User: The target is riboflavin kinase from Klosneuvirinae, possibly just one domain of it, and the binder is a nanobody.

Target: MEFPIRTSGVVIHGFGRGSKQLGFPTANLDIHIDNCDNGVFYGYANLPNEPKQKMVMSIGNNPHFENINKTYEVHILKNYDNDFYGEILTIEILGKIRDMKKFNSLDELIKAIEEDIEYAINKLNIKI

Starting nanobody: QVQLVESGGGLVQPGGSLRLSCAASGFTISINLVGWYRQAPGKQRELVARFTSSGRTKYADSVKGRFTISGDNAKNTVYLQMNSLKPEDTAVYYCNALEPSGDGPWGVDEYWGQGTQVTVSS

Co-folded model of the target and the binder:
């Protein structure tokens, strides 16, 4: 994958409840990225007419389809009071944090996502 | 195929008890990745109880001391024991399970049951 990757897509409902129940609300995007790896990524995201925010992003296989379809799930490092299904979300993917890995407990999964967030914050706080 | 089936809901008087079950078929649950949620009419789905690690659990404040989550690996089943039920516990109760995956979203596949109705009324 060559970074940065910039794209926009409609926020759609996910196939499960997403990471909101894990304390990390996500937006599922109706997009396609050619030649992309599975993994966890960092960068920026913004709603229309709003400033960009730090984000972490999962690109993974769709558990509800048997084919090569991927899911694109974005956790924006800002608290929103309302869902924004149907809104256009613009993303800028700047790098890969890690490959996917298996977890033996919810605490391990949450800790891994918290570490992804810290990694993204540290990378994105670099001034140019 | 892969599914979660909740059972044990029903109508109960205030102060009564119910035991909900969540049985998985088509995959083996990991108890440390299972939880219970509920949704009352007009409200968002909320956490009730879930495992966070081996021997550790998390409960909503509104149910602490009254509800207990437990699991039985041999039966591929997770339970919610609900005691001292109140009218505000009326909701559809959902089971949630995460299955570790090397290629799923965030490294997991997520499954929900269809829910079981619990009604606490005089």
């Amino acid at each position: 994958m060559e970074f940065p990757i910039r794209t926009s897509g409609v926020v759609i409902h996910g196939f499960g409840r997403g990471s909101k129940q894990l304390g990390f609300p996500t937006a599922n995007l109706d997009i396609h990225i050619d030649n992309c790896d599975n993994g966890v990524f960092y960068g920026y995201a913004n709603l229309p007419n709003e400033p960009k925010q730090k984000m972490v992003m999962s690109i993974g296989n769709n558990p509800h389809f048997e084919n090569i379809n991927k899911t694109y799930e974005v956790h924006i490092l800002k608290n929103y009071d309302n869902d924004f299904y149907g809104e256009i979300l613009t993303i800028e993917i700047l790098g890969k944090i890690r490959d996917m890995k298996k977890f033996n407990s919810l605490d391990e999964l949450i800790k891994a996502i918290e570490e992804d967030i810290e990694y993204a914050i540290n990378k994105l706080n670099i001034k140019i | 195929q892969v599914q979660l089936v909740e059972s044990g809901g029903g109508l109960v008087q205030p102060g009564g008890s119910l035991r909900l079950s969540c049985a998985a078929s088509g995959f083996t649950i990991s108890i440390n990745l299972v939880g219970w949620y509920r949704q009352a009419p007009g409200k968002q789905r909320e956490l009730v109880a879930r495992f966070t690690s081996s021997g550790r659990t998390k409960y909503a404040d509104s149910v602490k001391g009254r509800f207990t989550i437990s699991g039985d690996n041999a039966k591929n089943t997770v339970y919610l024991q609900m005691n001292s039920l109140k009218p505000e516990d009326t909701a559809v109760y959902y089971c949630n399970a995460l299955e570790p995956s090397g290629d799923g979203p965030w490294g997991v596949d997520e499954y929900w049951g269809q829910g079981t109705q619990v009604t606490v009324s005089s």

How does this design sit?

Expert: All structures and binding effects here come from computation, not from experiments. Numbering runs sequentially along each chain, without an antibody scheme. The nanobody's CDR1 and CDR2 meet target S105, L106 and D107 at the start of a helix. CDR3 reaches across the target's strands, setting W106 against target V40, V56, M57 and S58. This design is our first reference.

User: What happens with D to P at position 103 and G to T at position 104?

Expert: In CDR3, D103 makes a backbone hydrogen bond with target N61, and G104 grazes target G60, N61 and M100. The mutant is predicted to bind much more weakly, with no reliable pose. Proline lacks a backbone NH and threonine is less flexible than glycine, so either could disturb the loop.

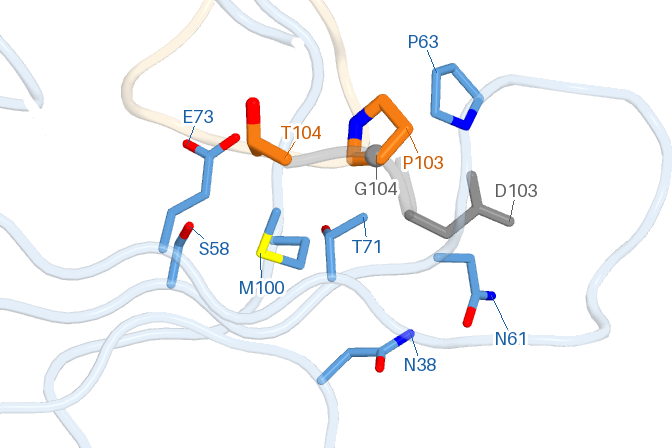
D to P at position 103 and G to T at position 104 near target N61 and M100, with old side chains gray, new ones orange and target residues blue. Only one of the repeated predictions is pictured each time, with dashes for its possible hydrogen bonds; the text counts only contacts that most of the models share.

User: And L to M at position 33 with D to V at position 103?

Expert: L33, in CDR1, rests on target S105 and L106, while D103 contacts target N61. This pair is predicted to bind better and becomes the reference. M33 lies against target L22 and L106, and V103 against target N61 and P63. Both new side chains find nonpolar partners, which may help, though the pose also shifts and neither change is tested alone.

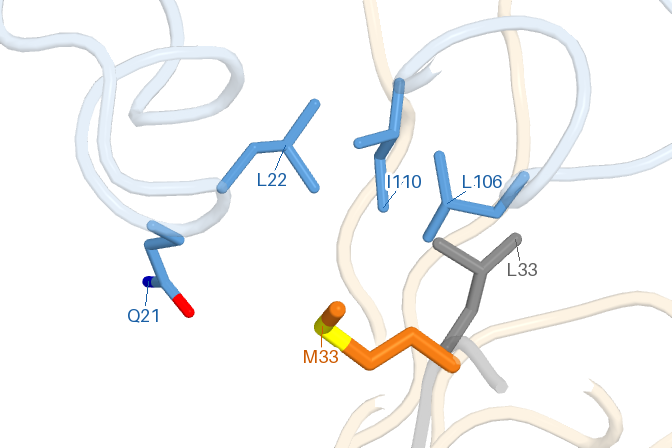
L to M at position 33 near target L22 and L106, with the old binder overlaid on the new pose.

User: What about R to S at position 56 and W to R at position 106?

Expert: R56, in CDR2, only brushes target D107 and E114. W106 nestles among target V40, V56, H75 and I113 and hydrogen-bonds to target D116. Predicted binding is far worse, and the pose is uncertain. Putting a charge in the tryptophan's largely nonpolar pocket is a plausible cause.

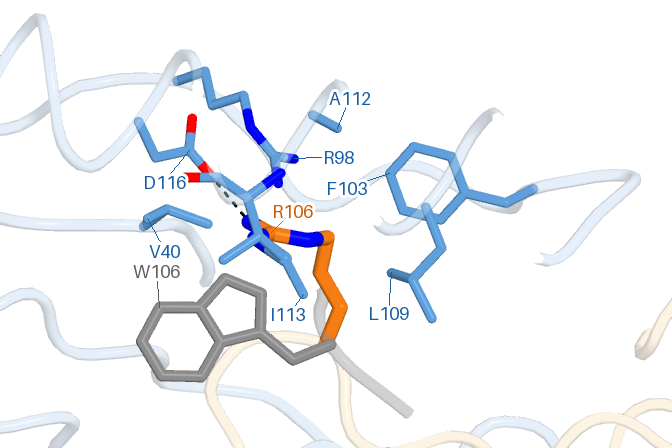
W to R at position 106, with target V40, I113 and D116.

User: Suppose we make R to K at position 50 and R to A at position 56.

Expert: In CDR2, R50 hydrogen-bonds to the backbone of target Q21, and R56 sits lightly by target D107 and E114. The mutant is predicted to bind more weakly. Neither replacement holds a lasting contact. Lysine keeps the charge, so arginine's reach and bonding geometry may matter, though the loss could come from position 56.

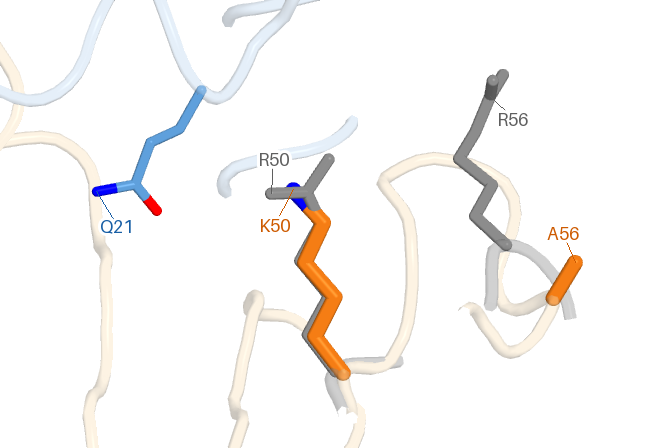
R to K at position 50 and R to A at position 56, with target Q21 and the old binder overlaid on the new pose.

User: How about M to V at position 33 and W to Y at position 106?

Expert: M33 touches target L22 and L106, and W106 fills its pocket on the strands. This version is predicted to bind much worse, and its placement is unresolved. Both replacements are smaller and may leave gaps, even though tyrosine is still aromatic.

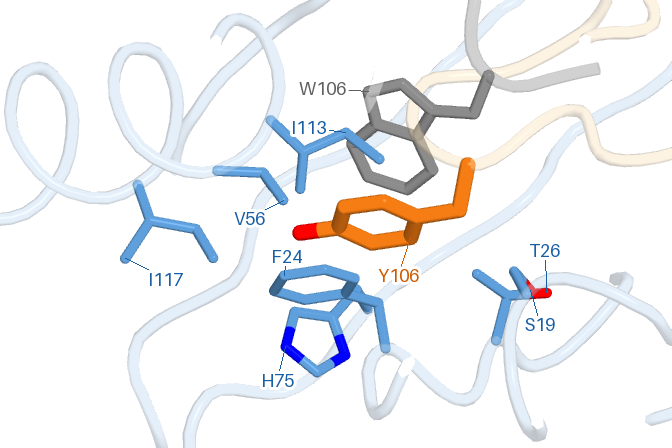
W to Y at position 106, with target T26, V56, H75 and I113.

User: What do R to G at position 56 and P to H at position 100 do?

Expert: R56 has its light contacts with target D107 and E114, while P100, in CDR3, lies against target F103, S105 and L106. The prediction is much weaker binding, without a dependable pose. Histidine may fit poorly where the compact proline sat, and both changes could loosen their loops.

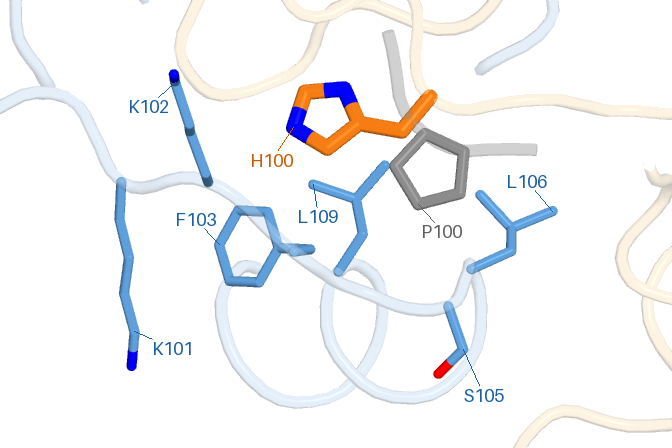
P to H at position 100, with target F103, S105 and L106.

User: And G to Y at position 102 with D to N at position 109?

Expert: Both are in CDR3, where G102 skims target M100 and D109 has no stable partner. The mutant is predicted to bind more tightly, so it is the new reference. Y102 spreads over target M100, K101 and K102, while N109 remains unengaged. A ring covering those long side chains is the likelier explanation, but removing the charge at 109 may contribute.

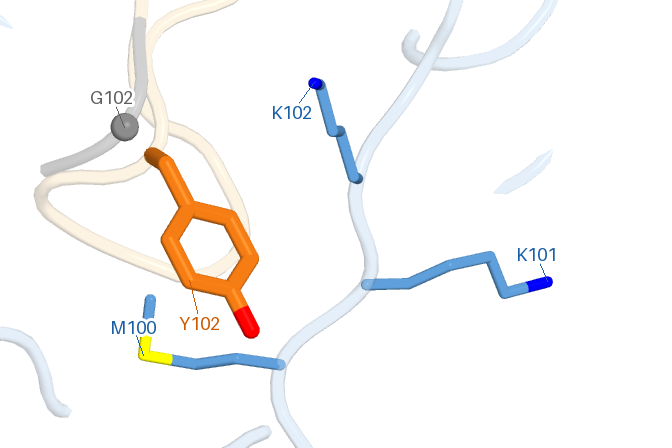
G to Y at position 102, with target M100, K101 and K102.

User: What follows from I to S at position 31 and Y to F at position 102?

Expert: I31, in CDR1, leans on target S105 and shares a backbone hydrogen bond with target L106. Y102 covers target M100 through K102. Together the changes are predicted to bind worse. S31 keeps the backbone bond but loses the packing, F102 retains only target K102, and nanobody T52 and R56 lose their links to target D107. Reduced coverage at either site could be responsible.

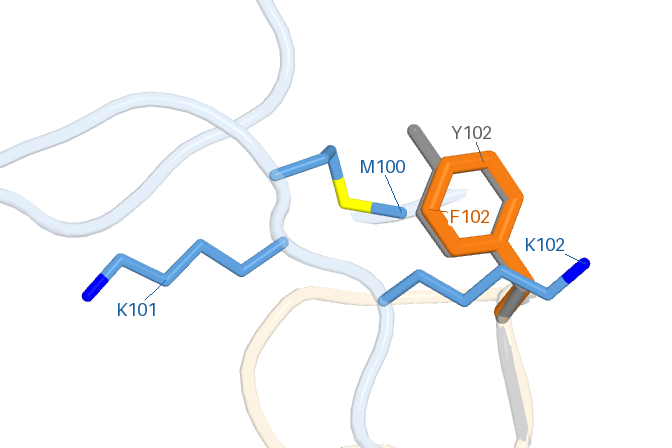
Y to F at position 102, with target M100, K101 and K102.

User: Consider Y to N at position 102 and P to R at position 105.

Expert: Y102 spans those same three residues. P105, in CDR3, tucks against target G39, V40, S58, I59 and M100, and its backbone hydrogen-bonds to target R98. Binding is predicted to be far weaker. N102 touches target K102 and bonds to the backbone of target F103, but R105 makes only glancing contact, and nanobody W106 loses its bond to target D116. Arginine probably suits this snug site poorly, especially beside target R98.

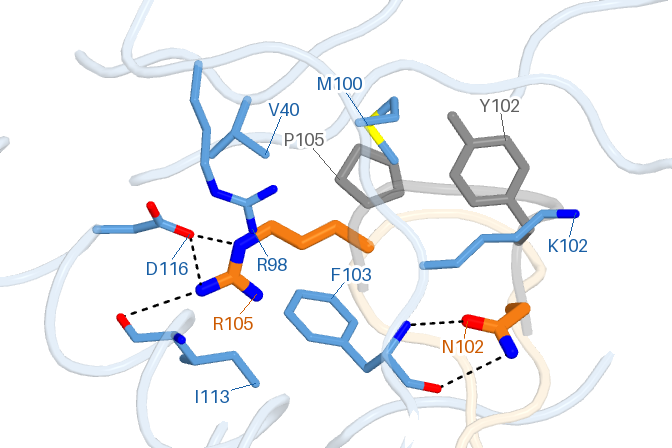
Y to N at position 102 and P to R at position 105, with target V40, R98, M100 and K102.

User: What about R to A at position 50 and V to G at position 103?

Expert: R50 now just grazes target Q21, and V103 has a backbone hydrogen bond with target N61. The mutant is predicted to bind worse. G103 keeps that bond, A50 has no regular partner, and nanobody T52 and R56 let go of target D107. A weakened CDR2 grip or a floppier CDR3 might explain it.

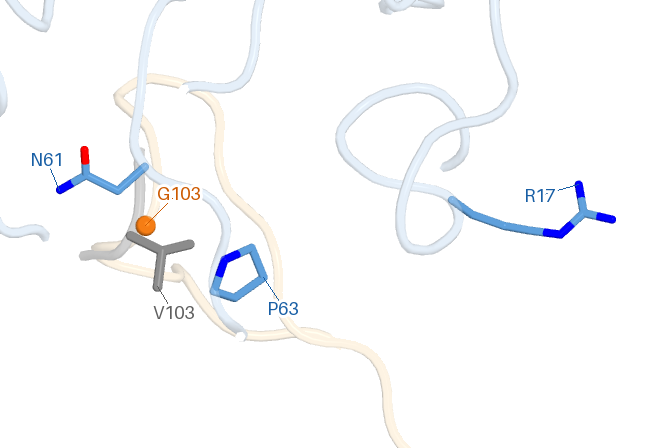
V to G at position 103, with target N61 and P63.

User: And I to L at position 31 with N to G at position 32?

Expert: In CDR1, I31 contacts target S105 and L106, and N32 is only just in touch with target L106. This mutant is predicted to bind more tightly and takes over as the reference. The new residues make the same contacts, while nanobody S53 gains a hydrogen bond to target D107. The loops may settle better, but the local contacts do not explain the gain.

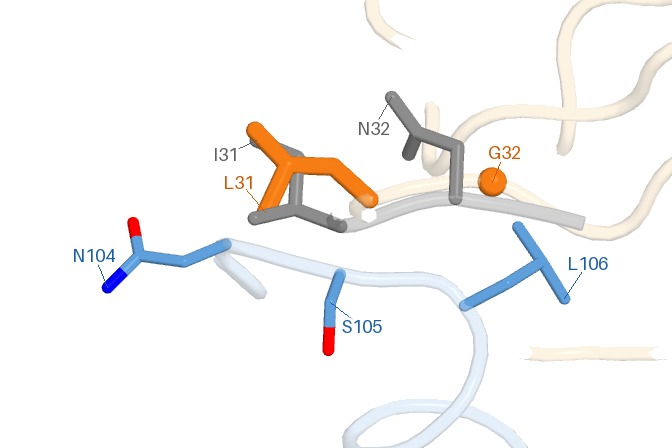
I to L at position 31 and N to G at position 32, with target S105 and L106.

User: How do P to Y at position 100 and Y to F at position 102 fare?

Expert: P100 sits on target F103, S105 and L106, and Y102 on target M100 through K102. Much worse binding is predicted, with no trustworthy pose. F102 still allowed a pose earlier, so suspicion falls on the bulky ring replacing proline.

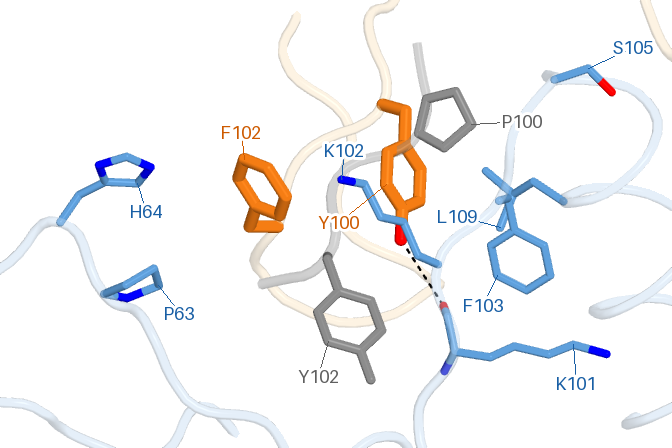
P to Y at position 100 and Y to F at position 102, with target K102, F103 and S105.

User: Suppose we make P to W at position 105 and V to Y at position 108.

Expert: P105 occupies its niche by target V40 and S58, while V108, also in CDR3, touches target G18 and L22. The pair is predicted to bind far more weakly. Y108 keeps those contacts and adds a hydrogen bond to target G18. W105 reaches target V56, H75, I113 and D116, and nanobody W106 loses target V40. The new tryptophan seems to compete for its neighbor's pocket.

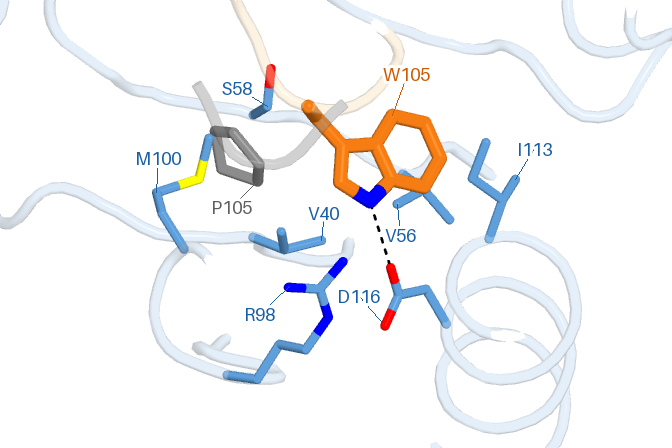
P to W at position 105, with target V40, V56, I113 and D116.

User: What about T to I at position 52 and G to R at position 104?

Expert: T52, in CDR2, touches and hydrogen-bonds to target D107, and G104 passes close to target G60, N61 and M100. The mutant is predicted to bind more weakly. R104 meets target G60 and T71 and forms a salt bridge with target E73, but I52 cannot hydrogen-bond to the aspartate through its side chain. That loss, or strain from replacing glycine, may outweigh the bridge.

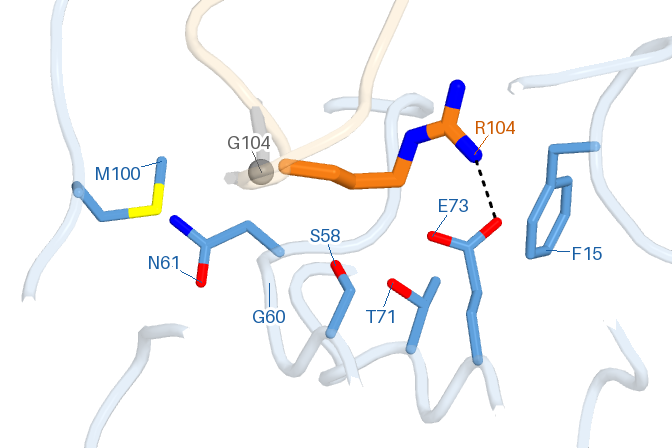
G to R at position 104, with target G60, T71 and E73.

User: And P to A at position 100 with P to Q at position 105?

Expert: P100 rests by target F103 and L106, and P105 by target V40 and S58. Predicted binding is much worse. A100 hardly reaches the target, and although Q105 hydrogen-bonds to target S58, R98 and K101, nanobody Y102 loses target M100 and K101. The prolines probably hold a loop shape that extra hydrogen bonds cannot replace.

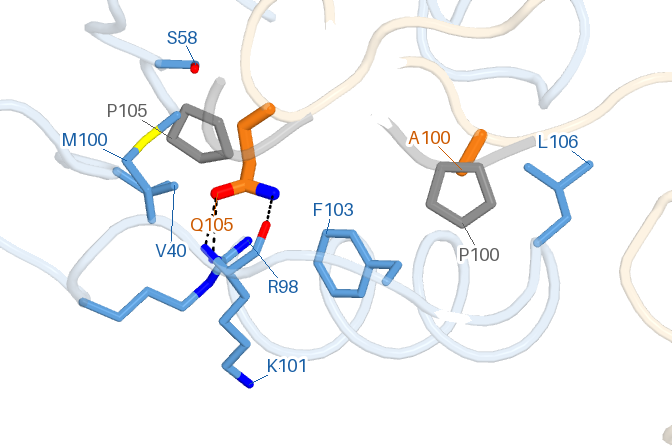
P to A at position 100 and P to Q at position 105, with target S58, R98, F103 and L106.

User: What happens with Y to M at position 102 and P to S at position 105?

Expert: Y102 covers target M100 through K102, and P105 fits against the strands. This mutant is predicted to bind much more weakly. M102 keeps only target K102. S105 bonds to target S58 and touches target M100 but gives up proline's other contacts, and nanobody V103 loses its bond with target N61. Lost packing and rigidity are likely causes.

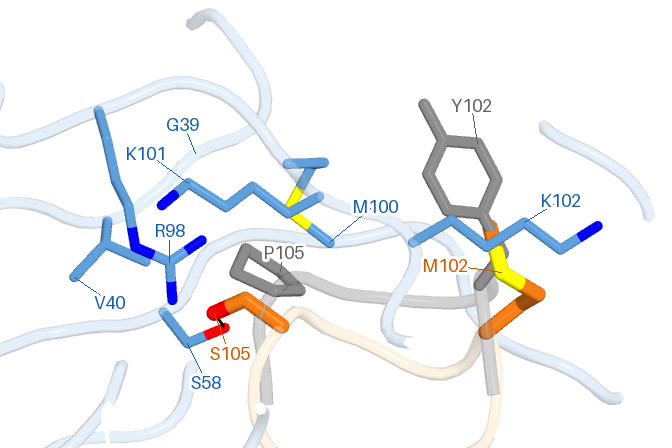
Y to M at position 102 and P to S at position 105, with target S58, M100 and K102.

User: Which design comes out best, and what does this target want?

Expert: The best is the reference carrying L31, G32, M33, Y102, V103 and N109. It is predicted to bind far better than the start, with a confidently modelled interface.

Final nanobody: QVQLVESGGGLVQPGGSLRLSCAASGFTISLGMVGWYRQAPGKQRELVARFTSSGRTKYADSVKGRFTISGDNAKNTVYLQMNSLKPEDTAVYYCNALEPSYVGPWGVNEYWGQGTQVTVSS

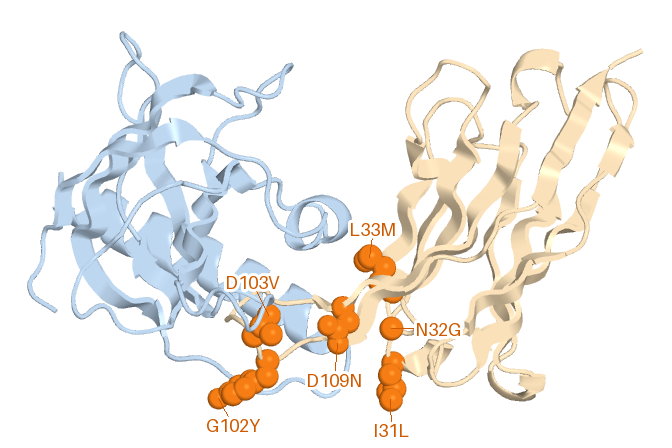
The final complex, with the target pale blue, the nanobody pale orange and side chains that differ from the start as orange spheres.

Changes came in pairs, so individual preferences are inferences. In CDR3, the predictions favor tryptophan at 106 in the pocket around target V40, V56 and I113, compact prolines at 100 and 105, and glycine at 104. They also favor tyrosine at 102 across target M100 through K102, and valine at 103 with its backbone bonded to target N61.

In CDR1, they favor leucine at 31 and methionine at 33 against target S105 and L106. CDR2 is best kept polar, with T52, S53 and S54 hydrogen-bonding to target D107, R56 pairing with target D107 and E114, and R50 reaching target Q21.

The predictions argue against replacing either proline, shrinking or crowding W106, removing the CDR2 arginines, or trading a snug fit for an extra polar contact.